# Changes to a minibinder against a siderophore-interacting protein

The target was the siderophore-interacting protein of Clostridium gasigenes.

Target sequence: MSKELKDKARTMLNSYIIYKSDIKNIELEMQEIQNNYDINALSYGESSSKTYKISQESQDRIANKDMQLKKMQLEMDNNKINVAKIDNAVATLKEFERDVIVARYLIEPTSWEMVARKLGFAKISCQTAEDRAVRKMIPLLFR

Starting minibinder, 66 residues: SKKKLSFLASALRFLISSNVSIPQFERAAQQAFSYARDDDDDDDDDVVRIFRAAQLAYRRWQRRRQ

Here is the predicted structure of the unmutated complex.
Amino acid sequence: MSKELKDKARTMLNSYIIYKSDIKNIELEMQEIQNNYDINALSYGESSSKTYKISQESQDRIANKDMQLKKMQLEMDNNKINVAKIDNAVATLKEFERDVIVARYLIEPTSWEMVARKLGFAKISCQTAEDRAVRKMIPLLFR
Amino acid sequence: SKKKLSFLASALRFLISSNVSIPQFERAAQQAFSYARDDDDDDDDDVVRIFRAAQLAYRRWQRRRQ
């Protein structure tokens, strides 16, 4: 139980940079889809002589793009929620615990040896602080 | 290090072919990454890079499958 929750929390922490990157990726991908939709809409406005067949195909394309954009918006929102949960949980930690979590997980996944070097403490002290931090973060990450 | 990289690459390749949901991919990929990383080993930058790239690529691929 406790080990399982710690594993789940550490998984989320290891994914923090992925969540942040994917928020930006999804935003750009949605913009690409919207731009293509706008170009196609202008094209149909100029060629209206075969409207009965073109109108049906245009409706299907619009519905497909709307559904895709809605799914992408939901995914982006989920990533934002995960980032916010981690940010809020990290904000409750004592300075050393926070420095360890940030160095280990949040900028770039970093080895314990390098975390210890960056912070100027023994590797075991950093690992002990991370375990305390994770235990404190669990109730804030998983409601 | 080469064993860890090969293990991670094989596990990720299997997960991609399994066409699982993004949450399922995240959970299983994290397990493979944790095993490949091992606590006291200085991490290979390639292991981290492959893990991150695979997750982002899978997420993009799932979005485009509509």

All structures and binding effects here were predicted by computation, and none was measured.

## Step 1: E26->V

Predicted binding deteriorated sharply after E26->V in the binder's second helix. The glutamate had rested against the target's T11 and Y19 and hydrogen-bonded to S15 and Y19. Valine cannot form those bonds, which may explain why the variant could not be placed reliably.

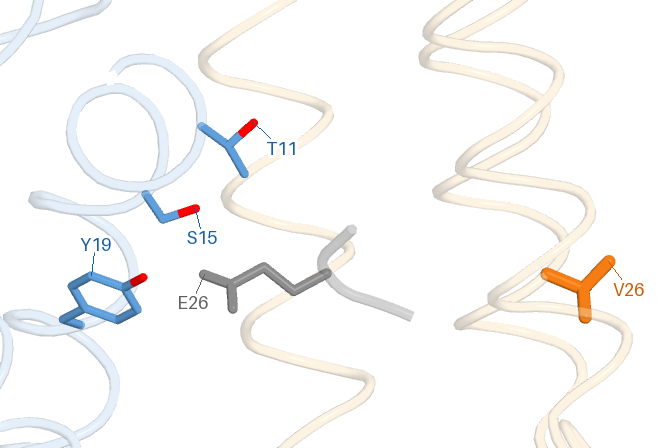
E26->V overlaid on the earlier pose near T11, S15 and Y19, with the old side chain gray, the new one orange and target residues blue. Each close-up shows one of several predicted models, with close polar atoms joined by dashes; only those that persist from model to model count as bonds in the text.

## Step 2: L56->F

There was reason to expect that L56->F, in the third helix, made binding much weaker. Leucine had fitted against the target's I18, S21 and D22. The variant's position was uncertain, but a rigid ring was plausibly too bulky for this spot.

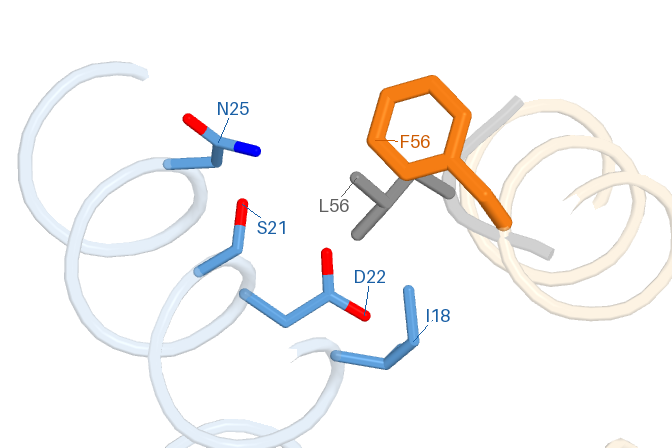
L56->F with the target's I18, S21, D22 and N25.

## Step 3: F33->D

F33->D, in the second helix, hurt predicted binding badly. Phenylalanine had only grazed the target's N14, so lost contact hardly explained the result. Aspartate, which left no dependable model of the complex, may have destabilized the binder's helix.

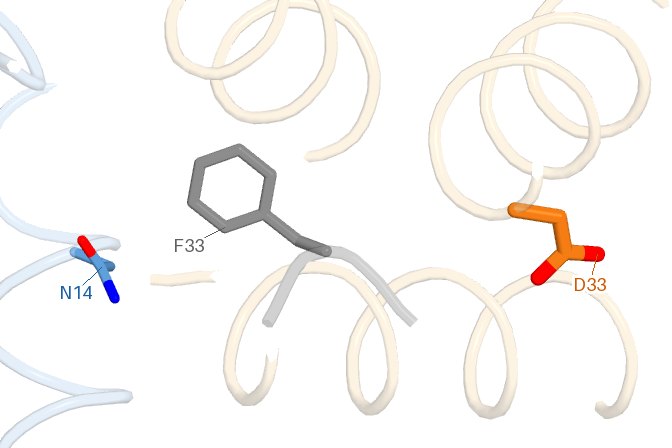
F33->D overlaid on the earlier pose beside the target's N14.

## Step 4: E26->M

E26->M was predicted to reduce affinity. The binder adopted a different pose, with methionine against the target's I18 instead of T11 and Y19. Both nonpolar replacements had now fallen short, suggesting that the glutamate's hydrogen bonds helped position the binder.

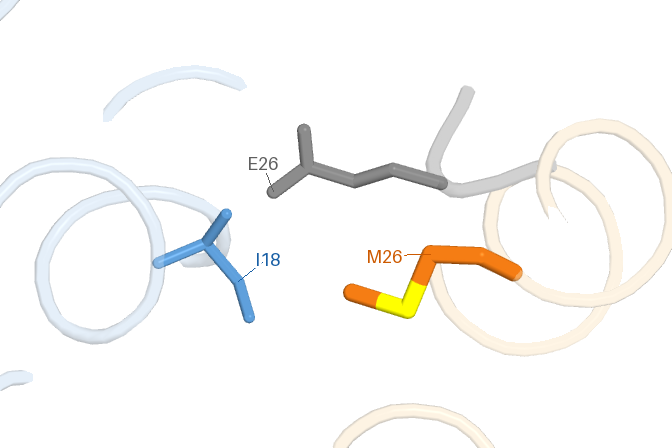
E26->M near the target's I18, with the old binder overlaid on the new pose.

## Step 5: R52->K

With R52->K in the third helix, modelled binding fell far below that of the current lead, still the starting design. Arginine had brushed the target's I17, I18, E108 and P109, whereas lysine brushed only I18. The pose shifted, and the binder lost its hydrogen bonds from E26 to S15 and Y19 and from R37 to the T110 backbone. Keeping the positive charge was apparently not enough to hold the alignment.

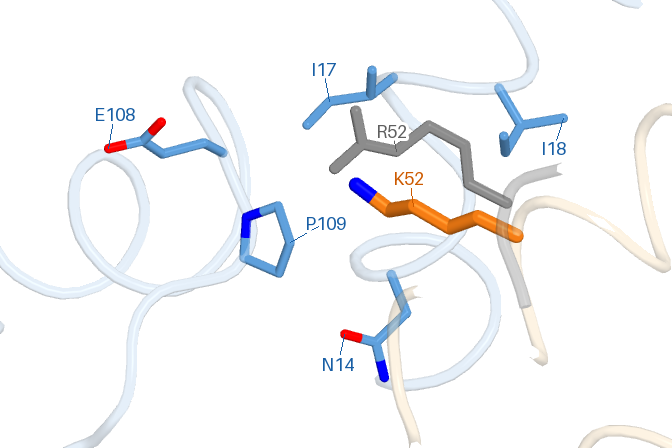
R52->K with the target's I17, I18, E108 and P109.

## Step 6: R37->F

Computed binding was stronger after R37->F, in the loop between the second and third helices. Arginine had touched the target's P109 and hydrogen-bonded to the T110 backbone, but it also sat near the like-charged R104. Phenylalanine lay against T110 and S111, and the binder's R52 settled onto the target's I17. Relief of repulsion and the ring's broad surface probably outweighed the lost hydrogen bond. This variant became the current lead.

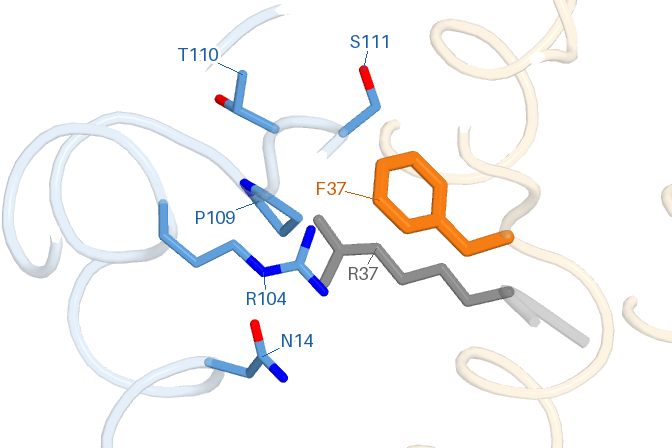
R37->F with the target's R104, P109, T110 and S111.

## Step 7: L56->I

Predicted binding deteriorated after L56->I in the third helix. Where leucine had sat snugly on the target's I18, S21 and D22, isoleucine only skimmed I18, S21 and N25. The binder's F51 also lost its hold on I18. Together with the phenylalanine result, this suggested that the site needed leucine's shape as well as its hydrophobicity.

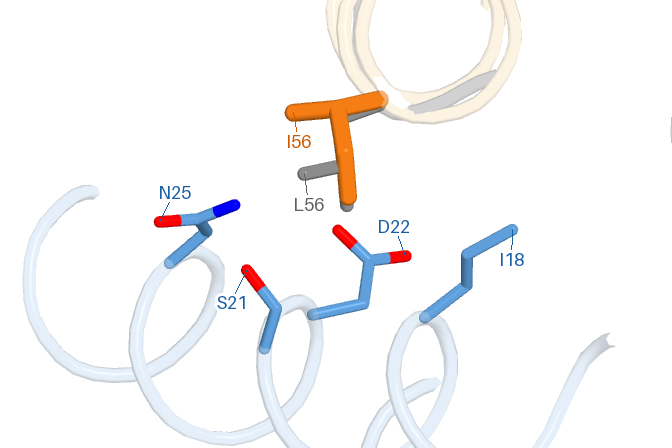
L56->I with the target's I18, S21, D22 and N25.

## Step 8: R52->E

R52->E was expected to make binding much weaker. In the current lead, this third-helix arginine leaned on the target's I17; with glutamate, no trustworthy arrangement emerged. Since lysine had also fared badly, arginine's reach and flat guanidinium group probably mattered beyond its charge.

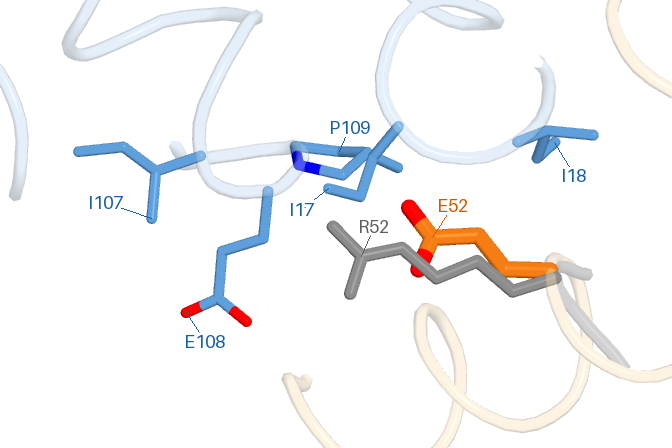
R52->E overlaid on the earlier pose near the target's I17, I18, E108 and P109.

## Step 9: F37->L

F37->L, in the loop, greatly harmed predicted binding. The ring had covered the target's T110 and S111, and the leucine variant had no convincing placement. Leucine also avoids repulsion from R104, so the earlier gain seemed to require the aromatic surface and not merely the removal of a charge.

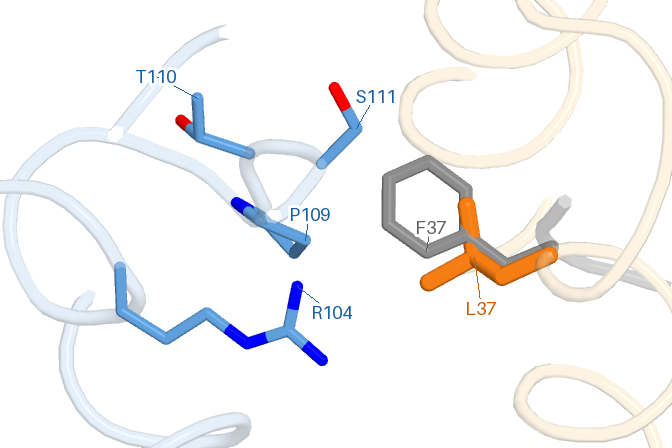
F37->L overlaid on the earlier pose near the target's R104, P109, T110 and S111.

## Step 10: R27->M

R27->M, in the second helix, was modelled as strongly affinity-reducing. The arginine had made no persistent contact with the target, yet replacing it left the binding geometry uncertain. The contacts did not explain this loss.

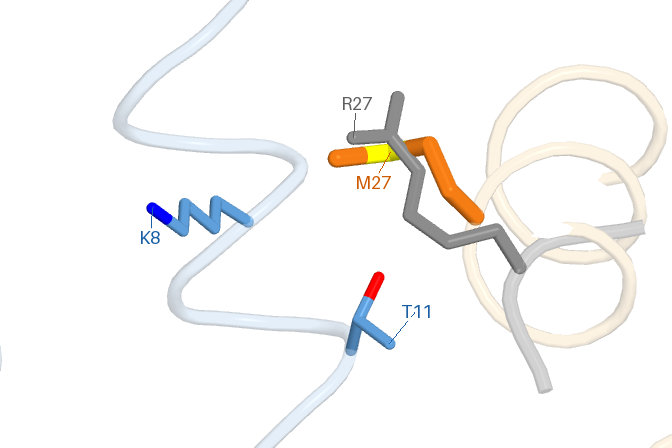
R27->M with the target's K8 and T11.

## Step 11: Q55->L

Against the current lead, Q55->L in the third helix lowered predicted binding greatly. Glutamine had rested on the target's I18. Leucine would ordinarily suit such a nonpolar neighbour, but the complex could not be modelled with confidence, and the contacts offered no clear reason.

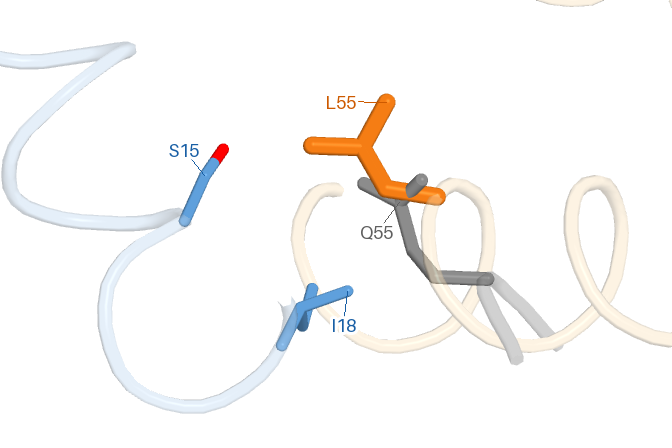
Q55->L with the target's S15 and I18.

## Step 12: R59->E

Modelled binding was much weaker after R59->E in the third helix. Arginine had lain along the target's I18 and D22, forming a salt bridge with D22 and a hydrogen bond to N79. The variant found no reliable pose, probably because glutamate gave up those interactions and brought a negative charge toward D22.

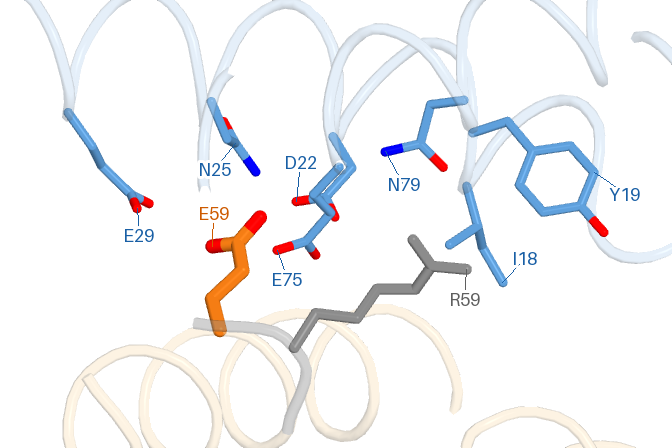
R59->E overlaid on the earlier pose near the target's I18, D22, E75 and N79.

## Step 13: D39->I

Predicted binding deteriorated severely after D39->I in the loop. Aspartate had touched the target's W112, and the isoleucine variant could not be positioned with any certainty. A branched, nonpolar residue may have suited this acidic loop poorly, particularly near the target's positive R104.

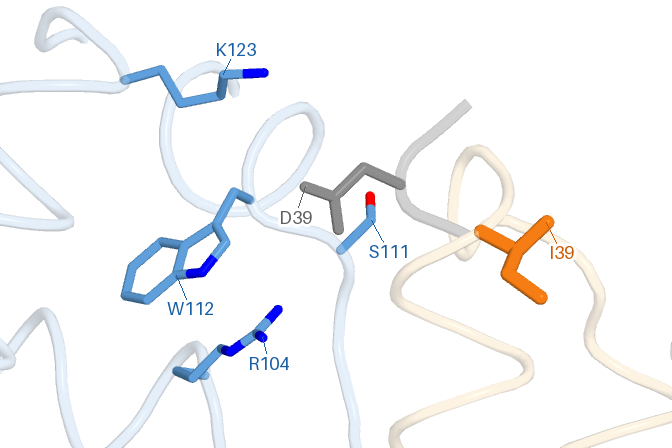
D39->I overlaid on the earlier pose near the target's R104, S111, W112 and K123.

## Step 14: R63->N

There was reason to expect far weaker binding with R63->N, late in the third helix. Arginine had formed salt bridges with the target's D22, E29 and E75 while lying against I26, M72 and E75. Short, neutral asparagine could presumably neither span this acidic patch nor balance its charge, and no dependable complex was obtained.

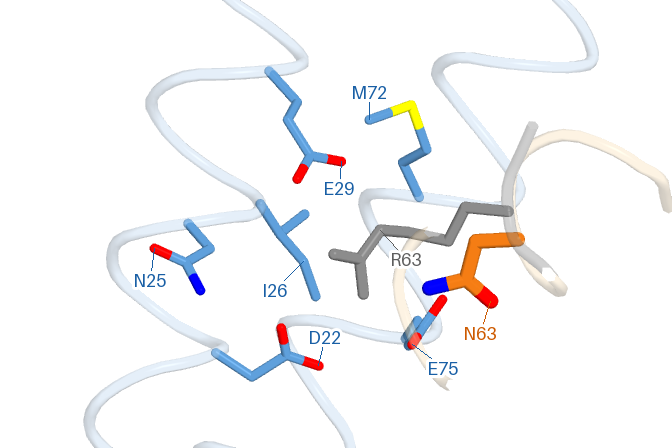
R63->N overlaid on the earlier pose near the target's D22, I26, E29, M72 and E75.

## Step 15: R59->T

R59->T, in the third helix, hurt computed binding heavily, leaving the pose in doubt. Threonine carried no charge to repel the target's D22, yet it fared badly, as glutamate had. Losing arginine's salt bridge to D22 and its reach to N79 therefore seemed damaging in itself.

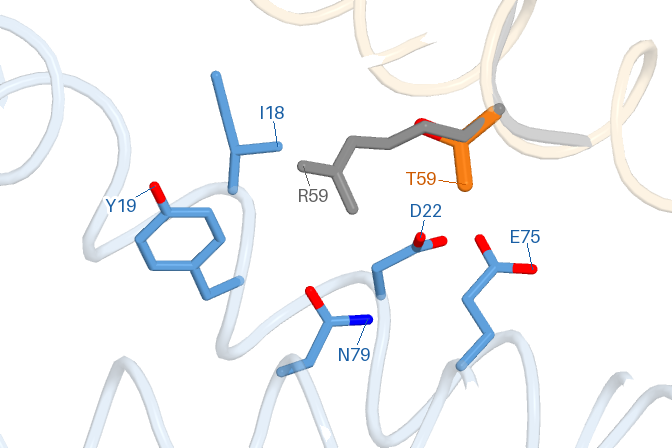
R59->T overlaid on the earlier pose near the target's I18, D22 and N79.

## Step 16: Q30->T

Q30->T, in the second helix, was predicted to enhance affinity. Glutamine had contacted the target's T11 and N14 and, in the current lead, hydrogen-bonded to N14. Threonine kept both contacts without that bond. The contacts alone did not explain the gain, though a compact side chain may lose less freedom on binding. The change was carried forward with F37 as the current lead.

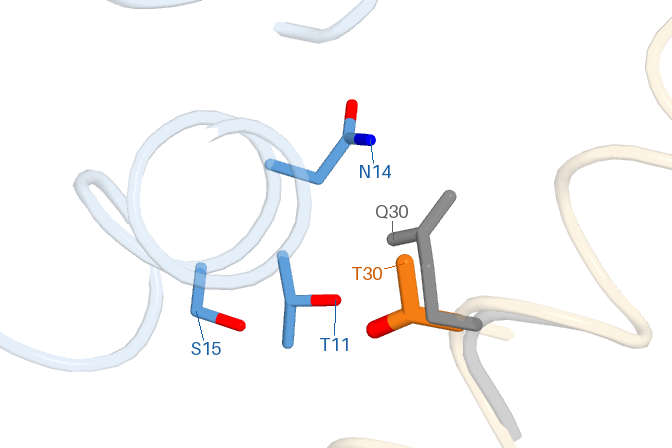
Q30->T with the target's T11, N14 and S15.

## Step 17: R59->Y

With R59->Y in the third helix, predicted binding dropped far below the current lead's, and the binder's placement was unresolved. Tyrosine offered bulk and a hydrogen-bonding group, but no salt bridge to the target's D22. All the replacements tried here were consistent with a need for a long, positive side chain.

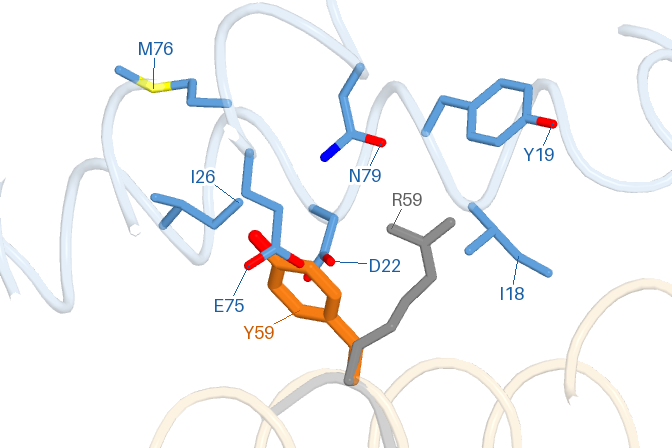
R59->Y overlaid on the earlier pose near the target's I18, D22, E75 and N79.

## Step 18: D40->Y

Binding after D40->Y, in the loop, was predicted to be much weaker. In the current lead, aspartate sat near the target's like-charged E113, so the contacts did not explain why removing it hurt. The tyrosine variant gave no credible pose. Aspartate had paired with the target's K123 in the starting design, hinting that its charge could also be useful here.

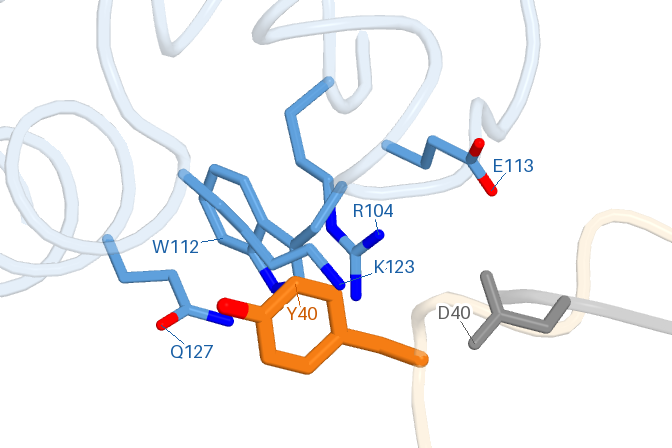
D40->Y overlaid on the earlier pose near the target's R104, W112, E113 and K123.

## What the target wants from a binder

The best design combined R37->F and Q30->T. It had a confidently modelled interface and was predicted to bind far better than the start.

Final sequence: SKKKLSFLASALRFLISSNVSIPQFERAATQAFSYAFDDDDDDDDDVVRIFRAAQLAYRRWQRRRQ

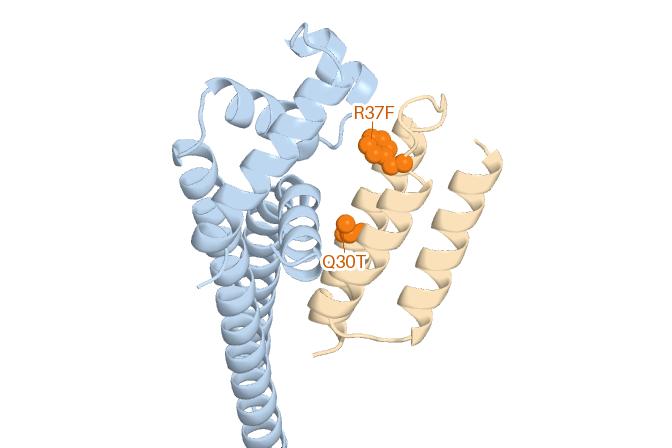
The final complex, with the target pale blue, the binder pale orange and the side chains changed from the start as orange spheres.

On the binder's second helix, the predictions favored E26 for hydrogen bonding to the target's S15 and Y19, compact T30 against T11 and N14, and F33 against N14 and P109. In the loop, they favored aromatic F37 over the target's P109, T110 and S111. They also favored acidic D39, which in the final model paired with the target's R104 and hydrogen-bonded to the W112 backbone.

On the third helix, the binder's F51, Q55, L56 and R59 surrounded the target's I18, with leucine's shape preferred at 56. Long, positive side chains suited the target's acidic patch: R59 reached D22 and N79, while R63 bridged D22, E29 and E75.

The predictions argued against trading the polar residues at 26, 39, 55, 59 or 63 for the nonpolar, neutral or oppositely charged alternatives tried, and against even conservative swaps at 52 and 56. They also favored keeping the binder's R27 and D40, whose value was not apparent from their contacts.